The target is the Tlde1 domain-containing protein from Capnocytophaga cynodegmi.

Target sequence: MPFLVNPDEKKVSKKVKVVEERLSLYFNGKFLIFRVKEEDKISKFSYRAVSGRPLKNGEFDYSKERQKMKGVGPLPEGKYYINPQEIQYSKNRTNTDKLKGYVGRGTMPGGEVSWGKGRVWIKPSQVYVDGILRDNFSIHGGEEAGSAGCIDLTDNDADFFQKIEKYREKSTKIKLVVKYEFIN

Starting minibinder: MIERTYKLKLKGKEVEVTMRQISKRQIELDVPDEIVTVTFSKDDYMNGDAKAFRDPEEIKKFLEEHLSQ

Computed backbone of the complex, before any changes:
């Protein structure tokens, strides 16, 4: 009984992997950078972004000690991913979801006021920083800068998600690296 | 549209960089083999941060921090 590996199956798997290697996200505490590598050219779409609650002076703290703080700290440094097919858009809510969002309920609680025109959950949803659990992060927008740990694009979320949407049918995983270059 | 070309030394290499201000909040930095679009928030624009990218020293700092990624 032959057990030959299907070459087309391997090529499809390698094709998906090659697309994933051409796309990446990088967040450094000042910019969220979407990198797209084509044959001879790299395009980077860099967006001003923040994570965590600002300090009283309006600045953002990305130190390792701040990364441990639930509810106020930034997305911890590490390796994550998003699935472009899981992007949620505020304009696609049902009338019931819009009512629930207005009163802080439903699939998109807070609506455009809290997280703008789009949101995508960051995976994995749980990480540990020196034994302290941090969880439930997304990339989203909003009217004011700051979050409980999500990457906040403020008023540029629509443009960012439009760039990512082009790859909805080509990738289920875009790697996200978080490394704060302005600490230590 | 404002467009300026600079010769900048980026991590020891001389590189020609063309800056184009595409809109009030979007700057394009064209370097060999890469195009970087920088989009500022509304608050960044009101604070003049987009205009800072007309300064070659600010462009150099930004690119040295970001081209390695």
């Amino acid at each position: 009984m032959p057990f030959l590996v299907n070459p087309d199956e391997k090529k499809v798997s390698k094709k998906v992997k090659v697309v994933e290697e051409r796309l990446s996200l990088y967040f450094n505490g000042k910019f969220l950078i979407f990198r797209v590598k084509e044959e001879d050219k790299i395009s980077k779409f860099s967006y001003r972004a923040v994570s965590g609650r600002p300090l009283k002076n309006g600045e953002f703290d990305y130190s390792k000690e701040r990364q441990k703080m639930k509810g106020v700290g930034p997305l911890p440094e590490g390796k994550y991913y998003i699935n472009p097919q899981e992007i949620q858009y505020s304009k696609n809510r049902t009338n019931t979801d819009k009512l629930k969002g207005y009163v802080g309920r439903g699939t998109m609680p807070g609506g455009e006021v809290s997280w703008g025109k789009g949101r995508v959950w960051i995976k994995p949803s749980q990480v540990y920083v020196d034994g302290i659990l941090r969880d439930n992060f997304s990339i989203h927008g909003g009217e004011e800068a700051g979050s409980a740990g999500c990457i906040d694009l403020t008023d540029n979320d629509a443009d960012f998600f439009q760039k990512i949407e082009k790859y909805r049918e080509k990738s289920t995983k875009i790697k996200l690296v978080v490394k704060y270059e302005f600490i230590n | 549209m404002i467009e300026r070309t600079y010769k900048l030394k980026l991590k020891g290499k001389e590189v020609e960089v063309t800056m184009r201000q595409i809109s009030k909040r979007q700057i394009e930095l064209d370097v060999p083999d890469e195009i970087v679009t920088v989009t500022f928030s509304k608050d960044d624009y009101m604070n003049g941060d987009a205009k800072a990218f007309r300064d070659p020293e600010e462009i150099k700092k930004f690119l040295e921090e970001h081209l390695s990624q």

Every structure and outcome here is a computed prediction, with no binding experiment behind it.

What do Ser41Asn and Leu67Asp do to the binder? Both sit in loops, Ser41 grazing target Arg48 and Thr154 to Asn156, and Leu67 grazing target Lys44.

Result: The mutant ranks about level with the start, which remains the working design. Asn41 rests against target Arg48 and hydrogen-bonds to Thr154, to no net benefit.

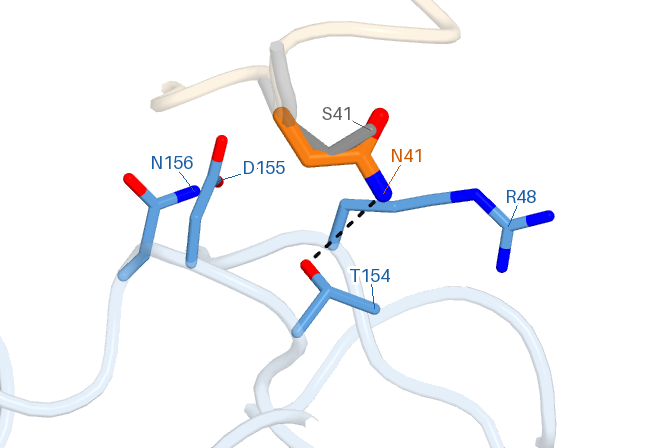
Ser41Asn by target Arg48, Thr154, Asp155 and Asn156, with the old side chain gray, the new one orange and target residues blue. In every panel, a dashed line is a polar contact in that particular model; the description keeps to bonds found in a majority of the models.

How about Asp33Phe with Val38Ser? The binder's Asp33 pairs its backbone with target Ile42, and Val38, in the following strand, touches target Phe31.

Result: The mutant scores far below the working design, and the model cannot place it reliably. Exposing an aromatic ring or making the strand more polar could be responsible.

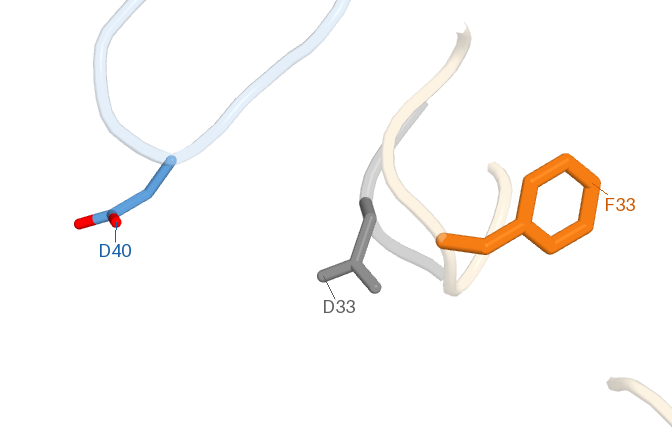
Asp33Phe near target Asp40, overlaid on the earlier pose.

What happens with Glu34Ala and Leu67Ala? Glu34, in the binder's strand, lies against target Ile42 and forms a salt bridge with Lys44. Leu67 only skims that lysine.

Result: The ranking hardly moves, and neither mutation is kept. Ala34 still touches target Ile42, so the lost salt bridge looks dispensable.

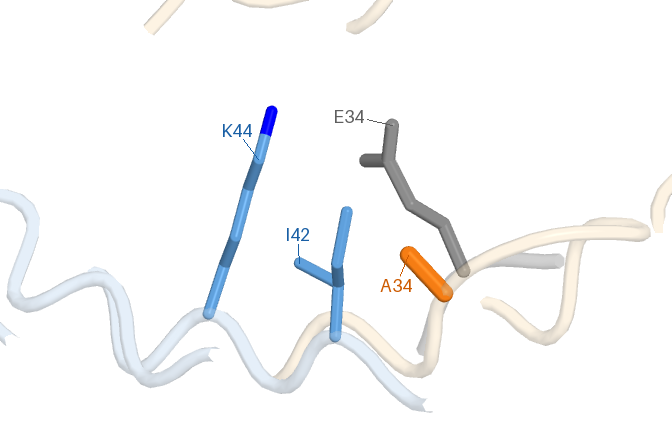
Glu34Ala beside target Ile42 and Lys44.

Where do Val36Lys and Glu65Asp lead? Val36 leans on target Lys44 from the strand, while Glu65, in the binder's last helix, meets target Phe182.

Result: Binding is far less likely, by the model, and no dependable complex emerges. A lysine beside target Lys44 may be repelled, though the shorter acid at 65 could also matter.

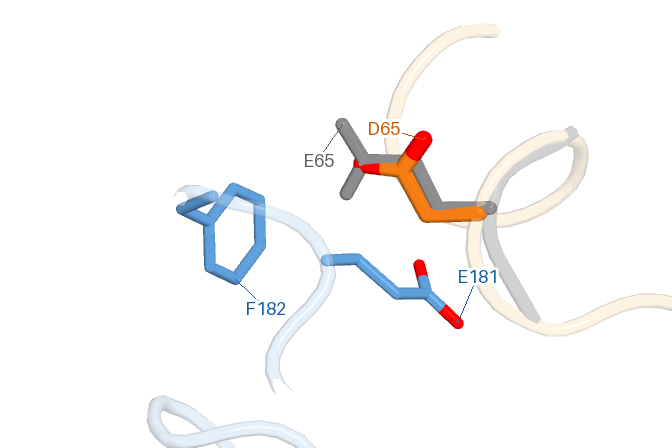
Glu65Asp near target Glu181 and Phe182, overlaid on the earlier pose.

What about Glu34Gly, Thr39Ile and Lys42Met? Glu34 contacts target Ile42 and Lys44. Thr39 pairs its backbone with target Ser46 and Arg48 and touches Tyr47 and Asn156, while the binder's Lys42 backbone bonds to target Asp155.

Result: This mutant ranks worse than the working design. The backbone bonds at 39 and 42 survive and Ile39 reaches target Phe45, but Gly34 retains only faint contact. Glycine's flexibility may loosen the strand.

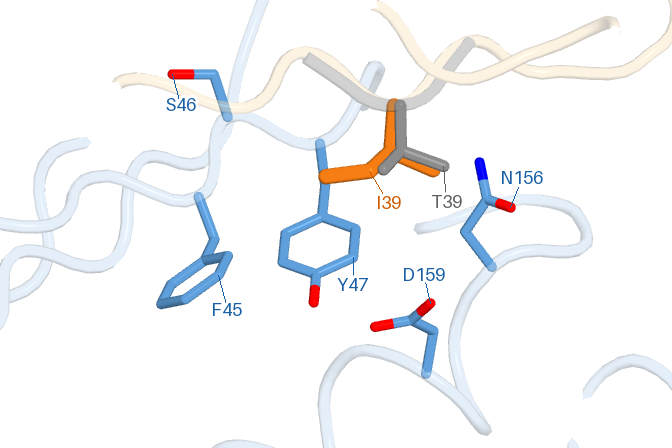
Thr39Ile among target Phe45, Ser46, Tyr47, Asn156 and Asp159.

How does the binder respond to Val36Pro, Val38Thr and Leu67Gln? The valines touch target Lys44 and Phe31 respectively, and Leu67 brushes Lys44.

Result: It falls far below the working design, with no trustworthy placement. Proline is a natural suspect, since it lacks an amide hydrogen and distorts strands.

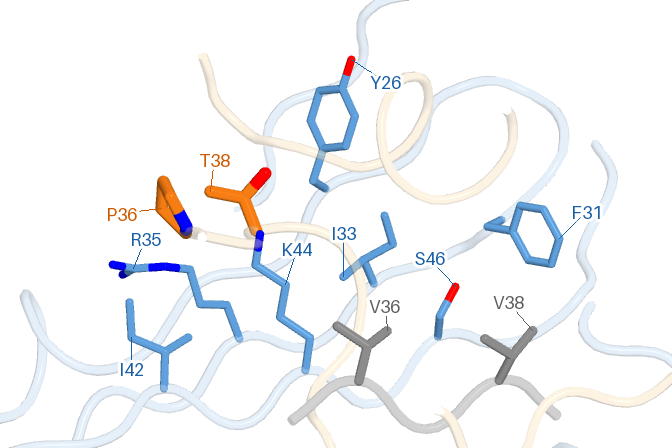
Val38Thr and Val36Pro near target Phe31, Ile33, Lys44 and Ser46, overlaid on the earlier pose.

What comes of Glu34Trp, Val36Ile and Phe40Tyr? Glu34 and Val36 both meet target Lys44, and Phe40, just past the strand, bonds through its backbone to target Asn156.

Result: The mutant ranks far worse. Yet Trp34 lies against target Ile42 and Lys44, Ile36 adds Ser46, and Tyr40 reaches Phe31 and Arg48. The salt bridge at 34 is gone, but alanine lost that harmlessly, so the contacts leave the drop unexplained.

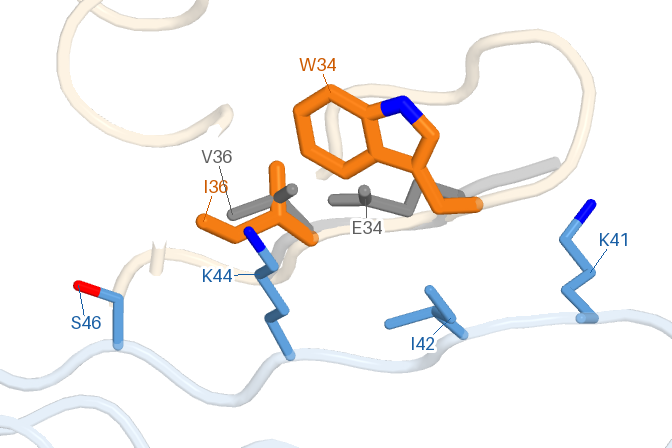
Glu34Trp and Val36Ile with target Lys41, Ile42, Lys44 and Ser46.

And Glu34Asp, Thr39Val and Leu67Val? Glu34 bridges to target Lys44, Leu67 grazes it, and Thr39 sits against target Tyr47 and Asn156.

Result: The model finds binding much less likely. Positions 34 and 39 keep their contacts and Val67 bonds to target Lys44, but the binder's His66 loses target Ile33 and its own bond to Lys44. That shift may be costly, as may removing a hydroxyl at 39.

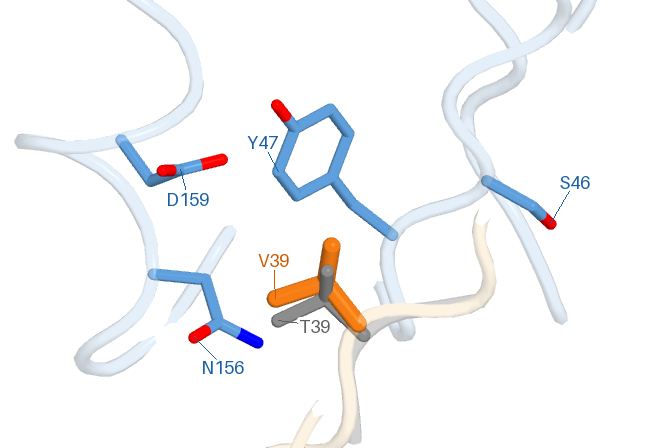
Thr39Val beside target Ser46, Tyr47, Asn156 and Asp159.

What if Glu34Asp comes with Val38Leu? The original residues touch target Ile42 and Lys44, and target Phe31, respectively.

Result: This pair scores below the working design. Asp34 makes only glancing contact, Leu38 extends to target Ser46, and the binder's Thr39 loses its backbone bond to target Arg48. Leucine's bulk may pry the strands apart.

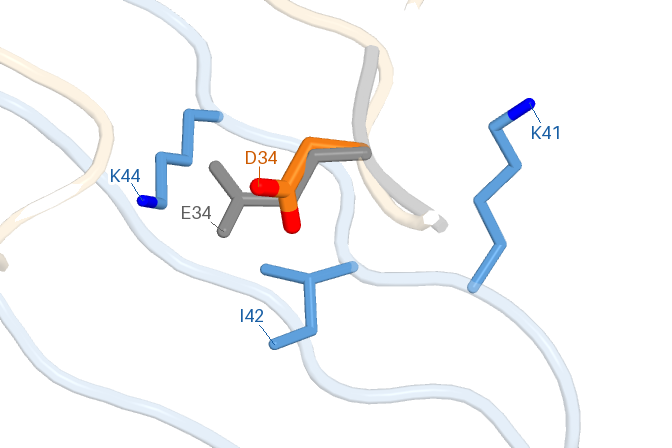
Glu34Asp near target Lys41, Ile42 and Lys44.

How do Thr37Asn and Asp44Val fare? Thr37 pairs its backbone with target Lys44 and Ser46. Asp44, in the binder's first helix, forms a salt bridge with target Arg48.

Result: They rank worse. Asn37 preserves the pairing, but Val44 makes no lasting contact, and the binder's Arg25 lets go of target Asp155 and Asn156. Losing these polar links probably hurts.

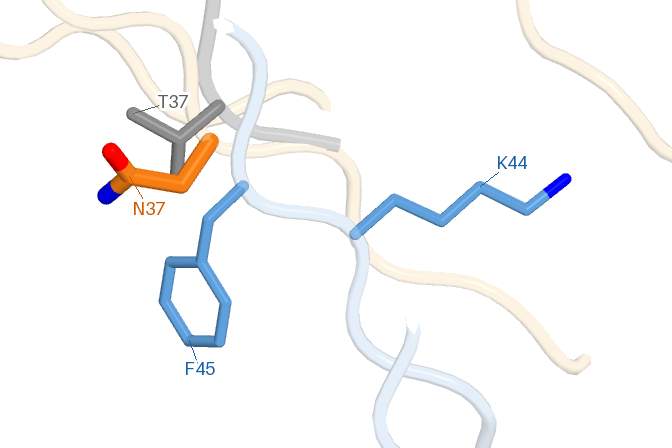
Thr37Asn beside target Lys44 and Phe45.

What is the effect of Thr39Ser and Ser41Thr? Thr39 touches target Tyr47 and Asn156, while Ser41 skirts target Arg48 and the Thr154 loop.

Result: The mutant is more likely to bind, by the model, and becomes the working design. Ser39 keeps its backbone pairing and target Tyr47 but gives up Asn156, and Thr41's contacts stay light. The binder's Phe40 now meets target Arg48, and Gln69 bonds to target Arg35 and Lys44. A small polar residue may suit 39, although neither mutation is tested alone.

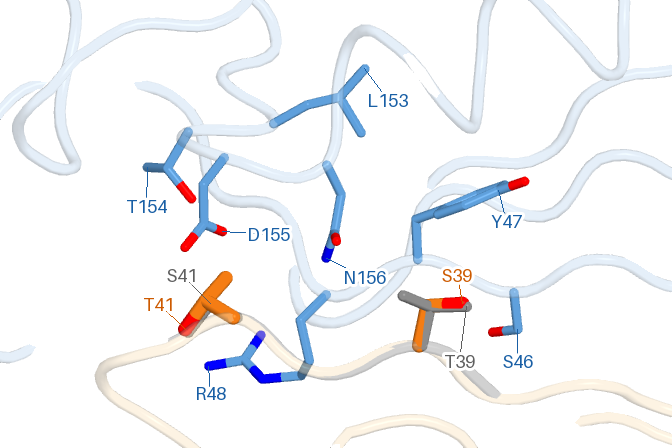
Thr39Ser and Ser41Thr by target Ser46 to Arg48 and Leu153 to Asn156.

What follows from Val36Ile, Val38Ala and Gln69Ile? The valines contact target Lys44 and Phe31. Terminal Gln69 rests on target Tyr26, with backbone bonds to Arg35 and Lys44.

Result: The trio scores above the working design and replaces it. Ile36 stays on target Lys44, Ile69 stays on Tyr26, and Ala38 leaves Phe31. New salt bridges join binder Asp49 to target Arg48 and binder Glu65 to target Lys30. Alanine may let the strand settle closer, while isoleucine plausibly suits the aromatic Tyr26.

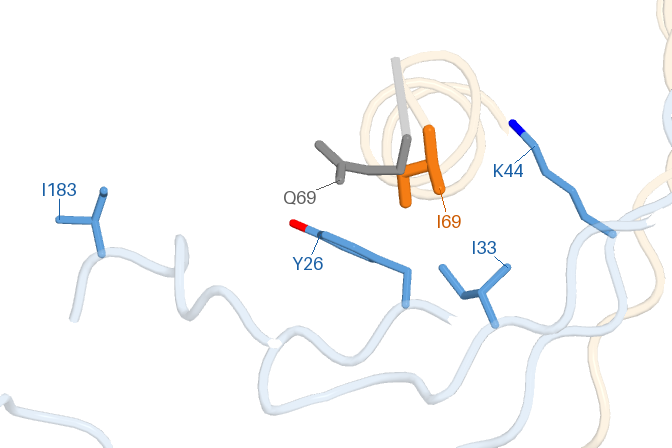
Gln69Ile with target Tyr26, Ile33, Lys44 and Ile183.

What about Ile36Arg and Glu65Lys? Ile36 lies against target Lys44, and Glu65 pairs with target Lys30.

Result: The mutant ranks far worse, and its position on the target is uncertain. Each mutation puts positive charge near a target lysine, so repulsion is a likely cause.

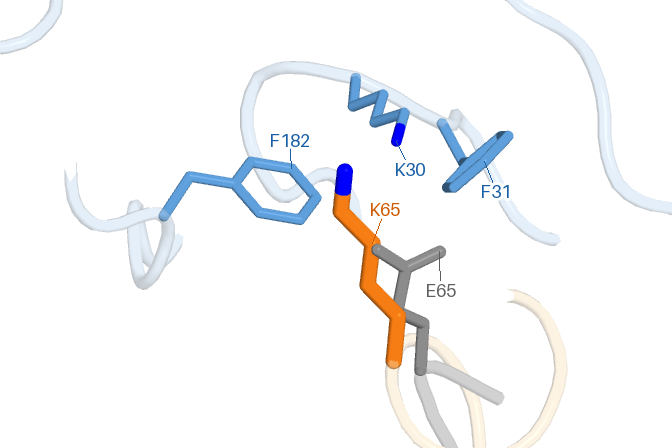
Glu65Lys near target Lys30, Phe31 and Phe182, overlaid on the earlier pose.

Where do Gln26Asp and Glu34Arg take the design? Gln26, on another binder strand, hydrogen-bonds to target Asp159, and Glu34 bridges to target Lys44.

Result: Predicted binding becomes far less likely, with no convincing complex. Both mutations would set like charges together, acid by acid and base by base, and either could explain the drop.

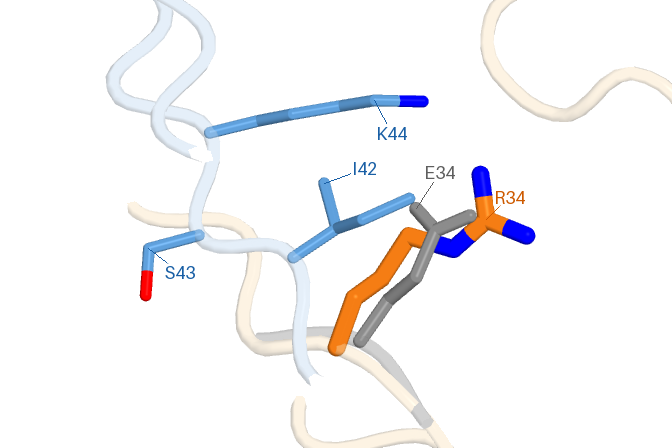
Glu34Arg near target Ile42, Ser43 and Lys44, overlaid on the earlier pose.

What do Glu58Thr and Ser68Asp change? Neither Glu58, in the last helix, nor Ser68, in the tail, has lasting contact with the target.

Result: The mutant ranks better and becomes the working design. Thr58 stays clear of the target, Asp68 grazes target Lys44, and the binder's Leu67 gains a backbone bond to that lysine. An acidic tail may suit this basic patch, even though binder Lys61 now approaches target Lys30.

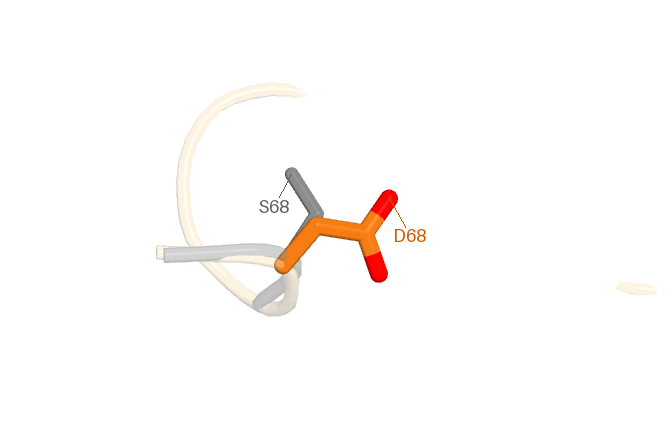
Ser68Asp, with no target residue close enough to draw.

How do Thr41Gln and Leu67Tyr compare? Thr41 lightly touches target Arg48 and the Thr154 loop, and Leu67's backbone bonds to target Lys44.

Result: They score far below the working design. Gln41 gains a hydrogen bond to target Thr154, but Tyr67 loses the bond to Lys44. Links from binder Gln26, Phe40 and Asp44 to target Asp159, Asn156 and Arg48 also break, suggesting that the larger side chains shift the interface.

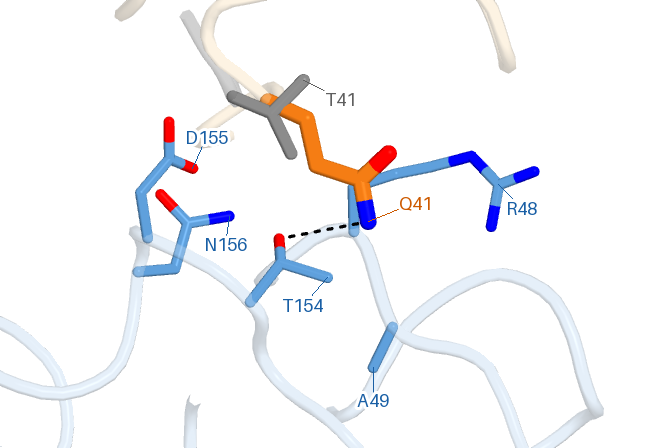
Thr41Gln among target Arg48, Ala49, Thr154, Asp155 and Asn156.

The best design carries Val36Ile, Val38Ala, Thr39Ser, Ser41Thr, Glu58Thr, Ser68Asp and Gln69Ile. It ranks far better than the start, with a confidently predicted interface.

Final sequence: MIERTYKLKLKGKEVEVTMRQISKRQIELDVPDEIITASFTKDDYMNGDAKAFRDPETIKKFLEEHLDI

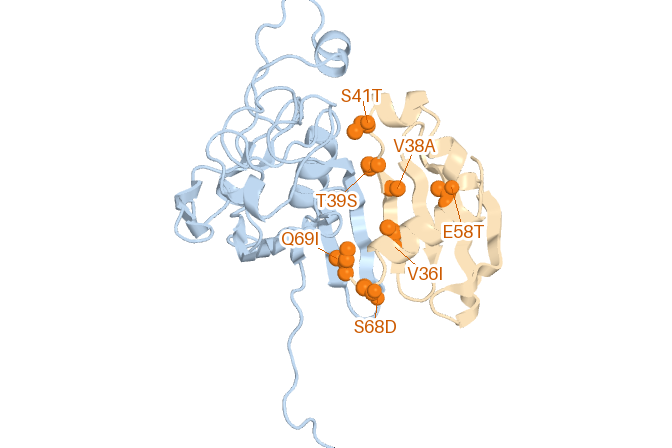
The final complex, with the target pale blue, the binder pale orange and the changed side chains as orange spheres.

The predictions favor a binder whose residues 33 to 39 pair backbone to backbone with target Ile42, Lys44 and Ser46. Along that strand they prefer a branched hydrophobic residue at 36, alanine at 38 and serine at 39, followed by a modest polar residue at 41. Binder Phe62, His66 and Ile69 cover the target's Phe31, Ile33 and Tyr26. Around this core, binder Arg25 and Gln26 meet target Asp155 and Asp159, while acids at binder 34, 44 and 65 face target Lys44, Arg48 and Lys30, though alanine is tolerated at 34.

Since the mutations come in groups, individual blame is uncertain. The patterns to avoid appear to be positive charge at 34, 36 or 65, an acid at 26, proline or glycine in the pairing strand, and added bulk at 38, 39 or 41.